The target is a class I SAM-dependent methyltransferase from Microbacteriaceae. The site addressed here spans helices, strands and loops, and is rich in aromatic residues and arginines.

Target sequence: MSSTPRSNATPGVQTAPATDWTPYYDAQSGRAVRPVLRQVLELRDPAVPGTAIDLGCGGGIETRYLLQNGWRVHAIDADPASAGRVRVGLSDTQLGRLSFRSARFEELADSPEGLPAADLVNACFSLPFCAPESFPALWAQICAALRPGAGFSGELFGPHDSWAGRPDMNFHSRAEVDELLGGLHVHSLIEDDRLGFSAFGRRHWHVFHIVARRSA

The starting design, a 66-residue helical minibinder: MKMTPKEIYRLVLLLMVDNYDANEEEQEKSREVLKKVFEENLGVTDFDESLEDAESALEIVKEAEK

Here is the predicted structure of the unmutated complex.
């Protein structure tokens, strides 16, 4: 098993995960940080990190990148096992700047407390998995969390994606994406609408890559 | 059983998006993981022939959940 450090779980609290995700980590070893995250960080002074939310943090690549760059991070994922995965390889100082919450997007959308205020919300390849009926409320929570000058980085899917038609995912036309972003300054909106590759051979990707920020 | 159908469904979704813009080697690693999981947990013996896309894979998992 390549470079995965040991879990920092307290003895007796998590004696064994129900599912061995080692094959997933082996398959994803070496994945680069998503470009939208690097791009949104370029919009601000690197000497002044802030508080970020990483929505759908997964294996923790983007969360760890933010922590390594001095950010405080609220990492959120529906899979409670992500708590251990995001902590791999972090110093005690970096761990002190990390919080983790296990929550589904539907829970976040319905939460009266909402998301904490943030200088960045990163949601790389996670928002499309929100149930369509919950997405408008989730997006409103994301927008409410953005402090003045805060950035947003993430992806949405369009209706030409091979997964369009799935009832448990949300899809947006370019016009709908423009409407969602109407209250933000859009730094970059790149639309990929193309035949590409996946683990199952070719598929049609329809992806909007978004880098935006709220006015100061 | 090493993974439930619900866990396999999630694994398929995660590997699909994690492989966005992946090169052929990265895609093959993910494919090898999925092949092993489908063979060991769902009894699929013709993974490469019967699974032409992610939709077919997700349908197989949904049928196994029933």
């Amino acid at each position: 098993m390549s470079s995965t450090p040991r879990s920092n779980a307290t003895p007796g609290v998590q004696t064994a995960p129900a599912t061995d995700w080692t094959p997933y980590y082996d398959a994803q070893s070496g994945r680069a940080v998503r470009p939208v995250l690097r791009q949104v960080l370029e919009l601000r002074d690197p000497a002044v990190p802030g508080t970020a939310i990483d929505l759908g943090c997964g294996g923790g690549i983007e969360t760890r990148y933010l922590l390594q760059n001095g950010w405080r991070v609220h990492a959120i994922d529906a899979d409670p096992a992500s708590a251990g995965r995001v902590r791999v390889g972090l110093s005690d100082t970096q761990l002190g700047r990390l919080s983790f919450r296990s929550a589904r997007f539907e829970e976040l959308a319905d939460s009266p407390e909402g998301l904490p205020a943030a200088d960045l919300v990163n949601a790389c390849f996670s928002l499309p998995f929100c149930a369509p009926e919950s997405f408008p409320a989730l997006w409103a929570q994301i927008c409410a969390a953005l402090r003045p000058g805060a950035g947003f980085s993430g992806e949405l899917f369009g209706p030409h994606d091979s997964w369009a038609g799935r009832p448990d995912m949300n899809f947006h036309s370019r016009a709908e994406v423009d409407e969602l972003l109407g209250g933000l300054h859009v730094h970059s909106l790149i639309e990929d609408d193309r035949l590409g590759f996946s683990a199952f051979g070719r598929r049609h990707w329809h992806v909007f890559h978004i880098v935006a920020r709220r006015s100061a | 059983m090493k993974m439930t159908p619900k866990e396999i469904y999630r694994l398929v979704l995660l590997l699909m998006v994690d492989n966005y813009d992946a090169n052929e080697e990265e895609q093959e690693k993910s494919r090898e993981v999925l092949k092993k999981v489908f063979e060991e947990n769902l009894g699929v013996t013709d993974f490469d022939e019967s699974l032409e896309d992610a939709e077919s894979a997700l349908e197989i998992v949904k049928e196994a959940e029933k």

All structures and binding effects described here are computed predictions, not measurements. Each design adds mutations to the parent sequence, meaning the best design so far, and is compared with it. Mutated residues always belong to the binder.

The first design assessed combines Met16 to Lys, Asp21 to Ser and Ser30 to Ala, and it is predicted to bind far less strongly than the parent sequence. In the parent, Met16 on helix 1 rests against the target's Trp163, Ser198, Phe200 and Arg203, while Asp21 in the following loop forms a salt bridge with target Arg194. The variant cannot be placed reliably, so its contacts are unknown. Plausibly, lysine is repelled by Arg203 and serine cannot replace the salt bridge.

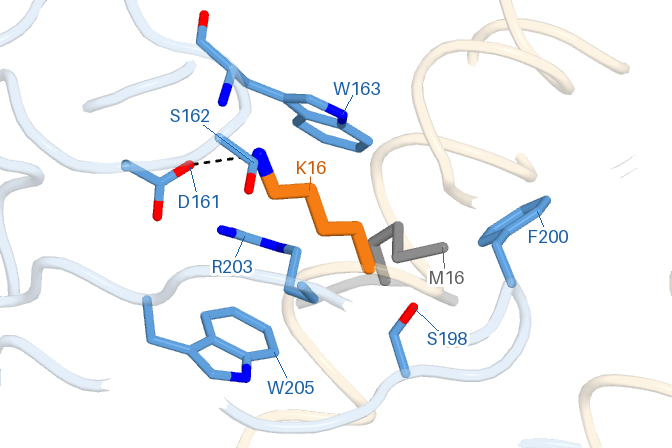
Met16 to Lys near target Trp163, Phe200 and Arg203, with the old side chain gray, the new one orange and target residues blue. Here and below, any dashes link polar atoms that lie close in one sampled model; the text goes by what most predictions agree on, which may be fewer bonds.

Predicted binding with Glu32 to Ser and Val33 to Ala worsens. Both sit on helix 2, where position 32 has no lasting contact with the target in either form. Position 33 still touches target Pro23, though the smaller alanine may cover it less well.

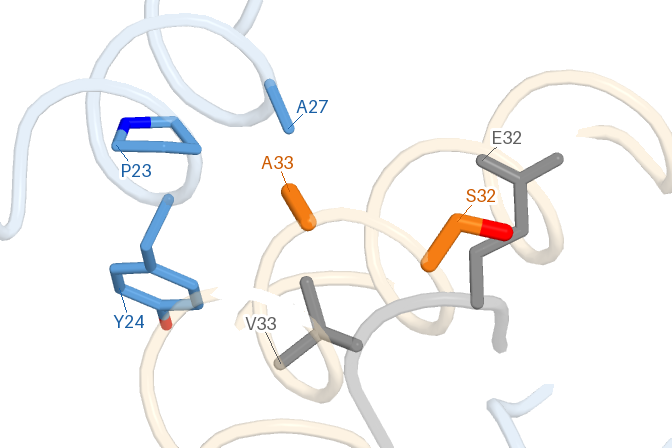
Val33 to Ala and Glu32 to Ser, shown with target Pro23, Tyr24 and Ala27.

When it comes to Leu15 to Met, Met16 to Asp and Asp53 to Ser, modelled binding gets better. Asp16 hydrogen-bonds to the target's Trp163 and Ser198 and forms a salt bridge with its Arg203, where methionine offered only packing. Met15 keeps leucine's contact with target Tyr24, and loop position 53 still only grazes the target. Satisfying the polar groups around position 16 is thus the likeliest explanation, although the mutations are not separated. All three enter the parent sequence.

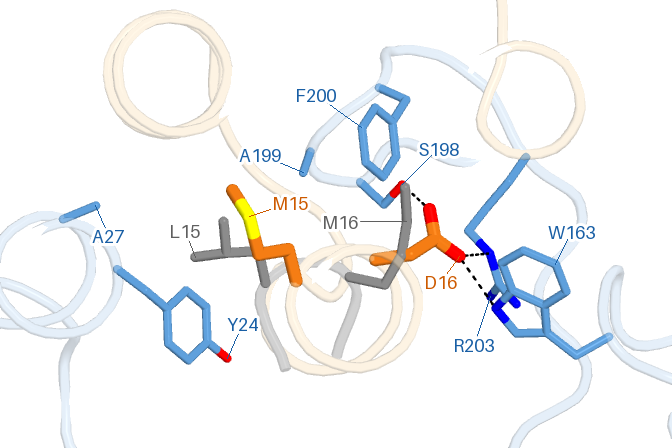
Met16 to Asp and Leu15 to Met, shown with target Tyr24, Trp163, Ser198 and Arg203.

On this prediction, Asp16 to Met, Asp21 to Gly and Val33 to Thr would make binding weaker. Methionine lies against target Trp163 and Phe200 without aspartate's polar bonds, and glycine gives up the salt bridge to target Arg194. Thr33 loses valine's packing against target Pro23 and Tyr24, and the binder shifts. The missing charge pairs probably contribute.

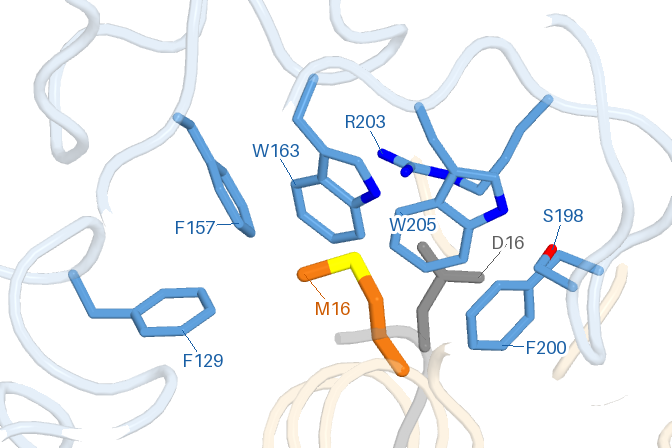
Asp16 to Met among target Trp163, Ser198, Phe200 and Arg203.

Benchmarked against the parent sequence, the design with Arg10 to Phe, Asp18 to Gln and Val33 to Leu ranks about equally for predicted binding. Gln18 trades a salt bridge with target Arg34 for hydrogen bonds to that residue and to the backbone of target Phe125. Phe10 gains packing against target Trp21, and Leu33 keeps valine's partners. Gains and losses may cancel, and the parent is retained.

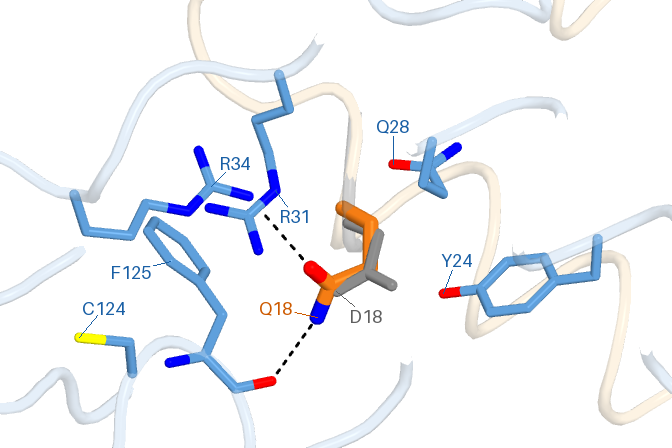
Asp18 to Gln beside target Gln28, Arg31, Arg34 and Phe125.

Let's talk about Leu11 to Trp, Asn19 to Gly and Val33 to Thr. Together they are predicted to help binding. From helix 1, the large Trp11 ring reaches target Tyr25 and Phe200 and donates a hydrogen bond to the backbone of target Tyr24, which leucine's side chain cannot do. Gly19 removes a side chain beside target Ser198 and Ala199, perhaps letting that loop settle closer. Thr33 meets target Tyr24 and Ala27. All three are carried forward.

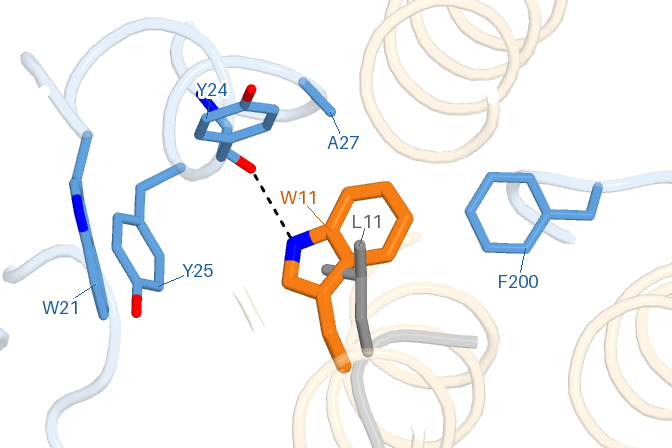
Leu11 to Trp among target Trp21, Tyr24, Tyr25 and Phe200.

Assessed next is Val17 to Ile with Asn23 to Trp, a design expected to bind far less strongly than the parent sequence. Ile17 on helix 1 keeps valine's contacts with target Phe125, Phe129 and Phe157 and adds Trp163, while loop position 23 has no stable partner before or after. The contacts do not explain so large a drop.

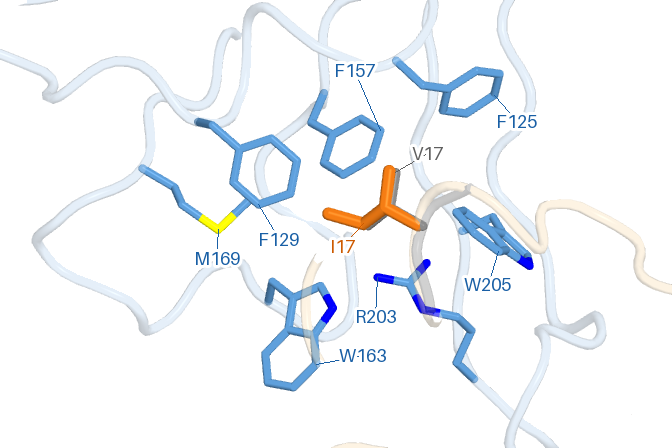
Val17 to Ile among target Phe125, Phe129, Phe157 and Trp163.

Computed binding with Met3 to Leu, Tyr9 to Gln and Val12 to Phe worsens. Leu3 adds contact with target Trp21, Gln9 preserves a hydrogen bond to target Arg166, and Phe12 reaches target Trp163 as well as Phe200. However, binder Gln27 loses its hydrogen bonds to the target backbone at Ser198 and Gly201. Extra bulk at position 12 may disturb the fit against that loop.

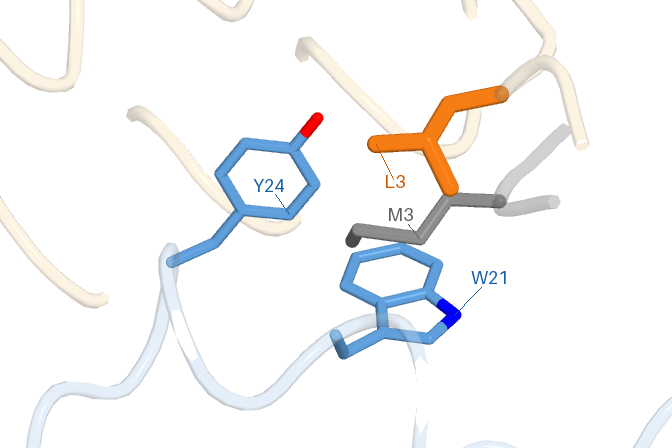
Met3 to Leu beside target Trp21 and Tyr24.

Now, with Tyr9 to Asp, Val17 to Tyr and Lys36 to Phe, predicted binding gets much worse. Tyr17 leaves target Phe129 and Phe157 for Trp205 and His209, and the binder moves, suggesting that the ring is too large for valine's niche. Asp9 pairs with target Arg166 but also sits near the like charge of target Asp168. Position 36 makes no persistent contact in either form.

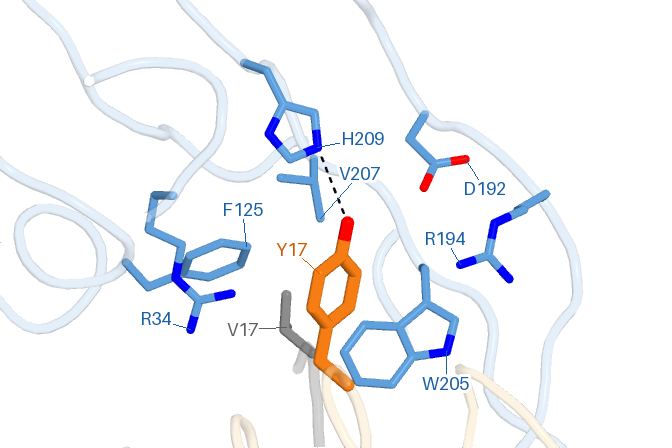
Val17 to Tyr, with the old binder overlaid on the new pose, near target Phe125, Trp205 and His209.

By this prediction, Leu14 to Lys, Asp16 to Gln and Gln27 to Asn would make binding far weaker. Lys14 loses leucine's hydrophobic contact with target Phe129, and neutral Gln16 lacks aspartate's bonds to target Ser198 and Arg203. On helix 2, the shorter Asn27 bonds to the target backbone at Ala199 instead of Ser198 and Gly201. The binder shifts, and any of these changes could be responsible.

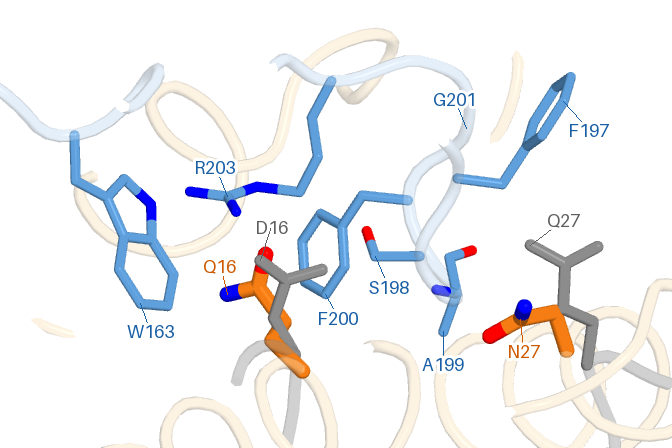
Asp16 to Gln and Gln27 to Asn, shown with target Trp163, Ser198, Ala199 and Arg203.

Set against the parent sequence, the design with Asp16 to Glu, Ser30 to Ala and Ser53 to Ile ranks far lower for modelled binding. Glu16 keeps the salt bridge to target Arg203 but not the hydrogen bond to Ser198, hinting that length matters as well as charge. Ala30 lacks the hydroxyl that bonded to target Gln28, and Ile53 loses a backbone hydrogen bond with target Phe200, so the cost may be shared.

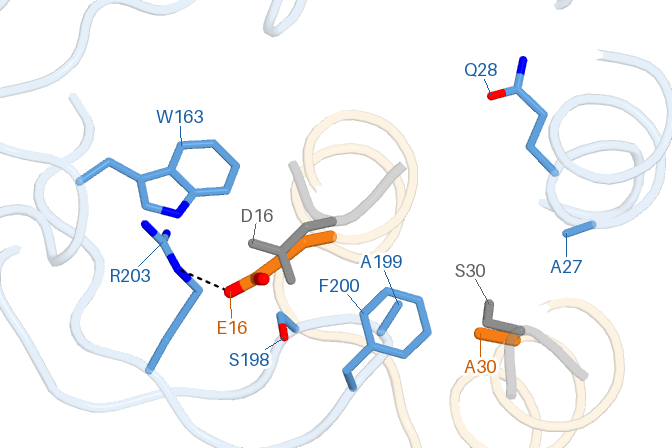
Asp16 to Glu and Ser30 to Ala, shown with target Gln28, Ser198, Phe200 and Arg203.

Consider Glu40 to Asp and Glu55 to Asp. The pair is predicted to help binding. Each shortens a side chain while keeping its charge. Asp40 on helix 2 retains the hydrogen bond to target Tyr24, and Asp55 on helix 3 hydrogen-bonds to target Trp163, which glutamate only leaned against. Binder Asp16 also gains bonds to the target backbone at Ala199 and Phe200. These gains seem to outweigh contacts lost by binder Ser53, Ala54 and Leu58, and both mutations join the parent sequence.

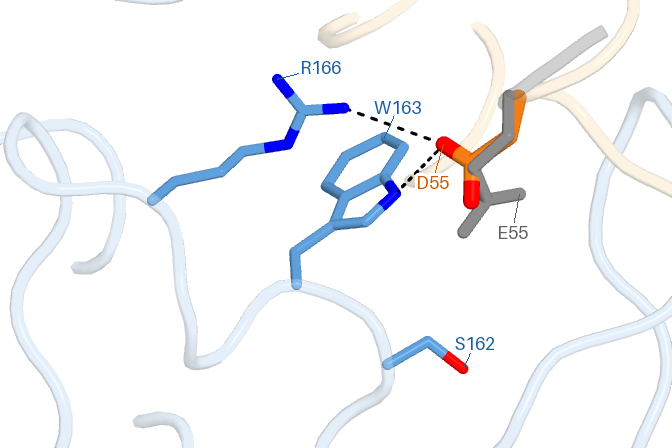
Glu55 to Asp beside target Ser162, Trp163 and Arg166.

When Leu13 to Gln, Asp18 to Glu and Gln27 to Met are assessed, the design is predicted to bind far less strongly than the parent sequence. Met27 still touches target Phe197 but cannot reproduce glutamine's hydrogen bonds to the target backbone. Gln13 places a polar group against target Phe129 and Trp163. Both are plausible costs, whereas Glu18 preserves the salt bridges to target Arg31 and Arg34. Binder Met3, Glu7 and Arg10 also lose contacts with target Thr19 or Trp21.

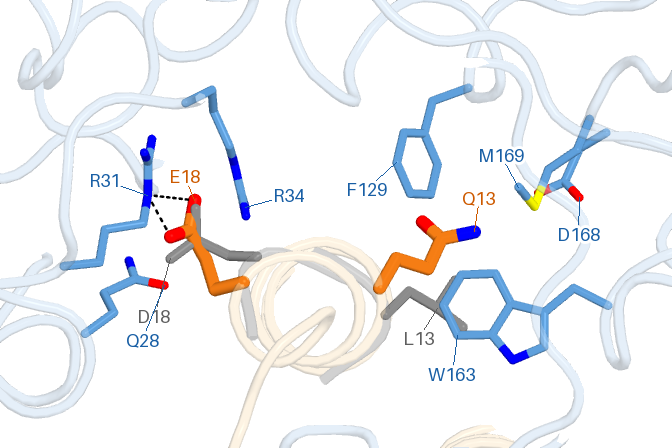
Asp18 to Glu and Leu13 to Gln, shown with target Arg31, Arg34, Phe129 and Trp163.

Expected binding with Lys2 to Thr, Val12 to Phe and Asp40 to Phe worsens sharply. Phe40 forfeits the hydrogen bond to target Tyr24, Thr2 loses a faint contact with target Thr19, and Phe12 keeps valine's partner, target Phe200. The same contacts of binder Met3, Glu7 and Arg10 disappear, so this edge of the interface may be loosening.

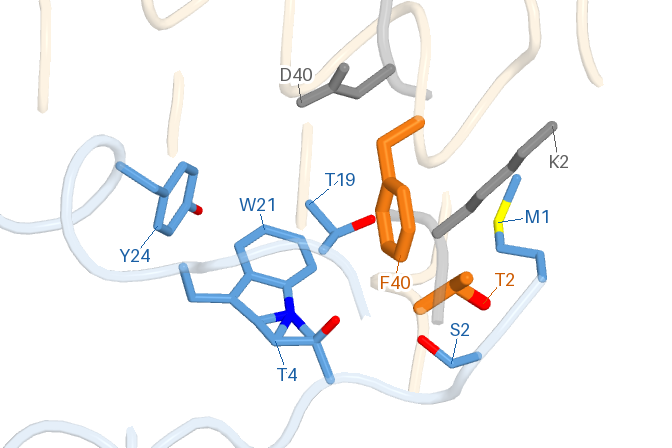
Asp40 to Phe and Lys2 to Thr, shown with target Thr19, Trp21 and Tyr24.

As for Asp21 to Leu and Ser30 to Met, computed binding gets much worse. Leu21 loses both the salt bridge to target Arg194 and a backbone hydrogen bond with target Phe197. Met30 loses the hydrogen bond to target Gln28, and contacts with target Thr19 and Trp21 slip again. Hydrophobic side chains appear to be poor substitutes for these small polar ones.

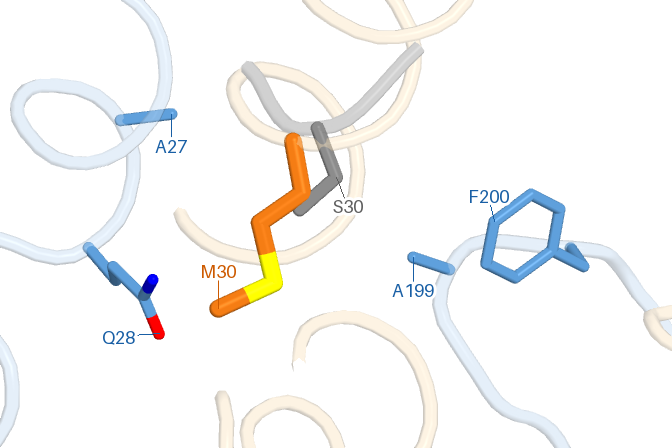
Ser30 to Met among target Ala27, Gln28, Ala199 and Phe200.

The best design overall carries Leu11 to Trp, Leu15 to Met, Met16 to Asp, Asn19 to Gly, Val33 to Thr, Glu40 to Asp, Asp53 to Ser and Glu55 to Asp. It is predicted to bind far better than the starting design, and its interface is modelled with confidence.

Its sequence: MKMTPKEIYRWVLLMDVDGYDANEEEQEKSRETLKKVFEDNLGVTDFDESLESADSALEIVKEAEK

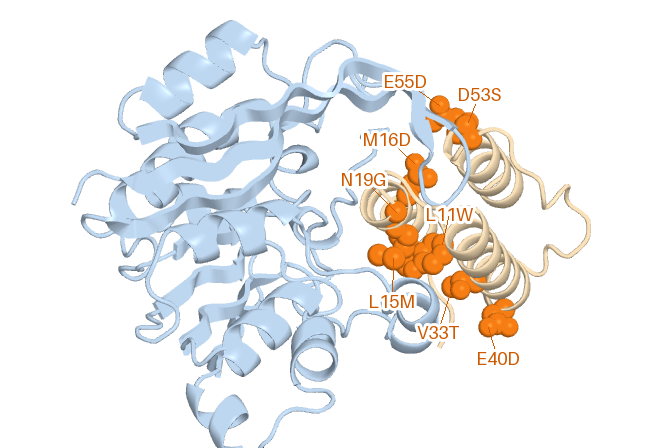
The whole final complex, with the target pale blue, the binder pale orange and side chains that differ from the start as orange spheres.

The predictions favor a binder whose helix 1 fits the target's aromatic surface while presenting acids to its arginines. Binder Asp16 pairs with target Arg203 and bonds to the neighboring loop, binder Asp18 with target Arg31 and Arg34, and binder Asp21, just past the helix, with target Arg194. Among these, position 18 tolerates neutral glutamine in one combination. Packing comes from the binder's large Trp11 and Tyr20 and its hydrophobic Val12, Leu13, Leu14, Met15 and Val17, with Gly19 close against the target loop. On the binder's other helices, the favored residues include the hydrogen-bonding Gln27, Ser30, Asp40 and Asp55.

Because mutations come in groups, preferences at single positions remain inferences. Still, the predictions argue against replacing the aspartates at binder positions 16 and 21, enlarging the valines at 12 and 17, making 13 or 14 polar, or removing the hydrogen-bonding groups at 27, 30 and 40.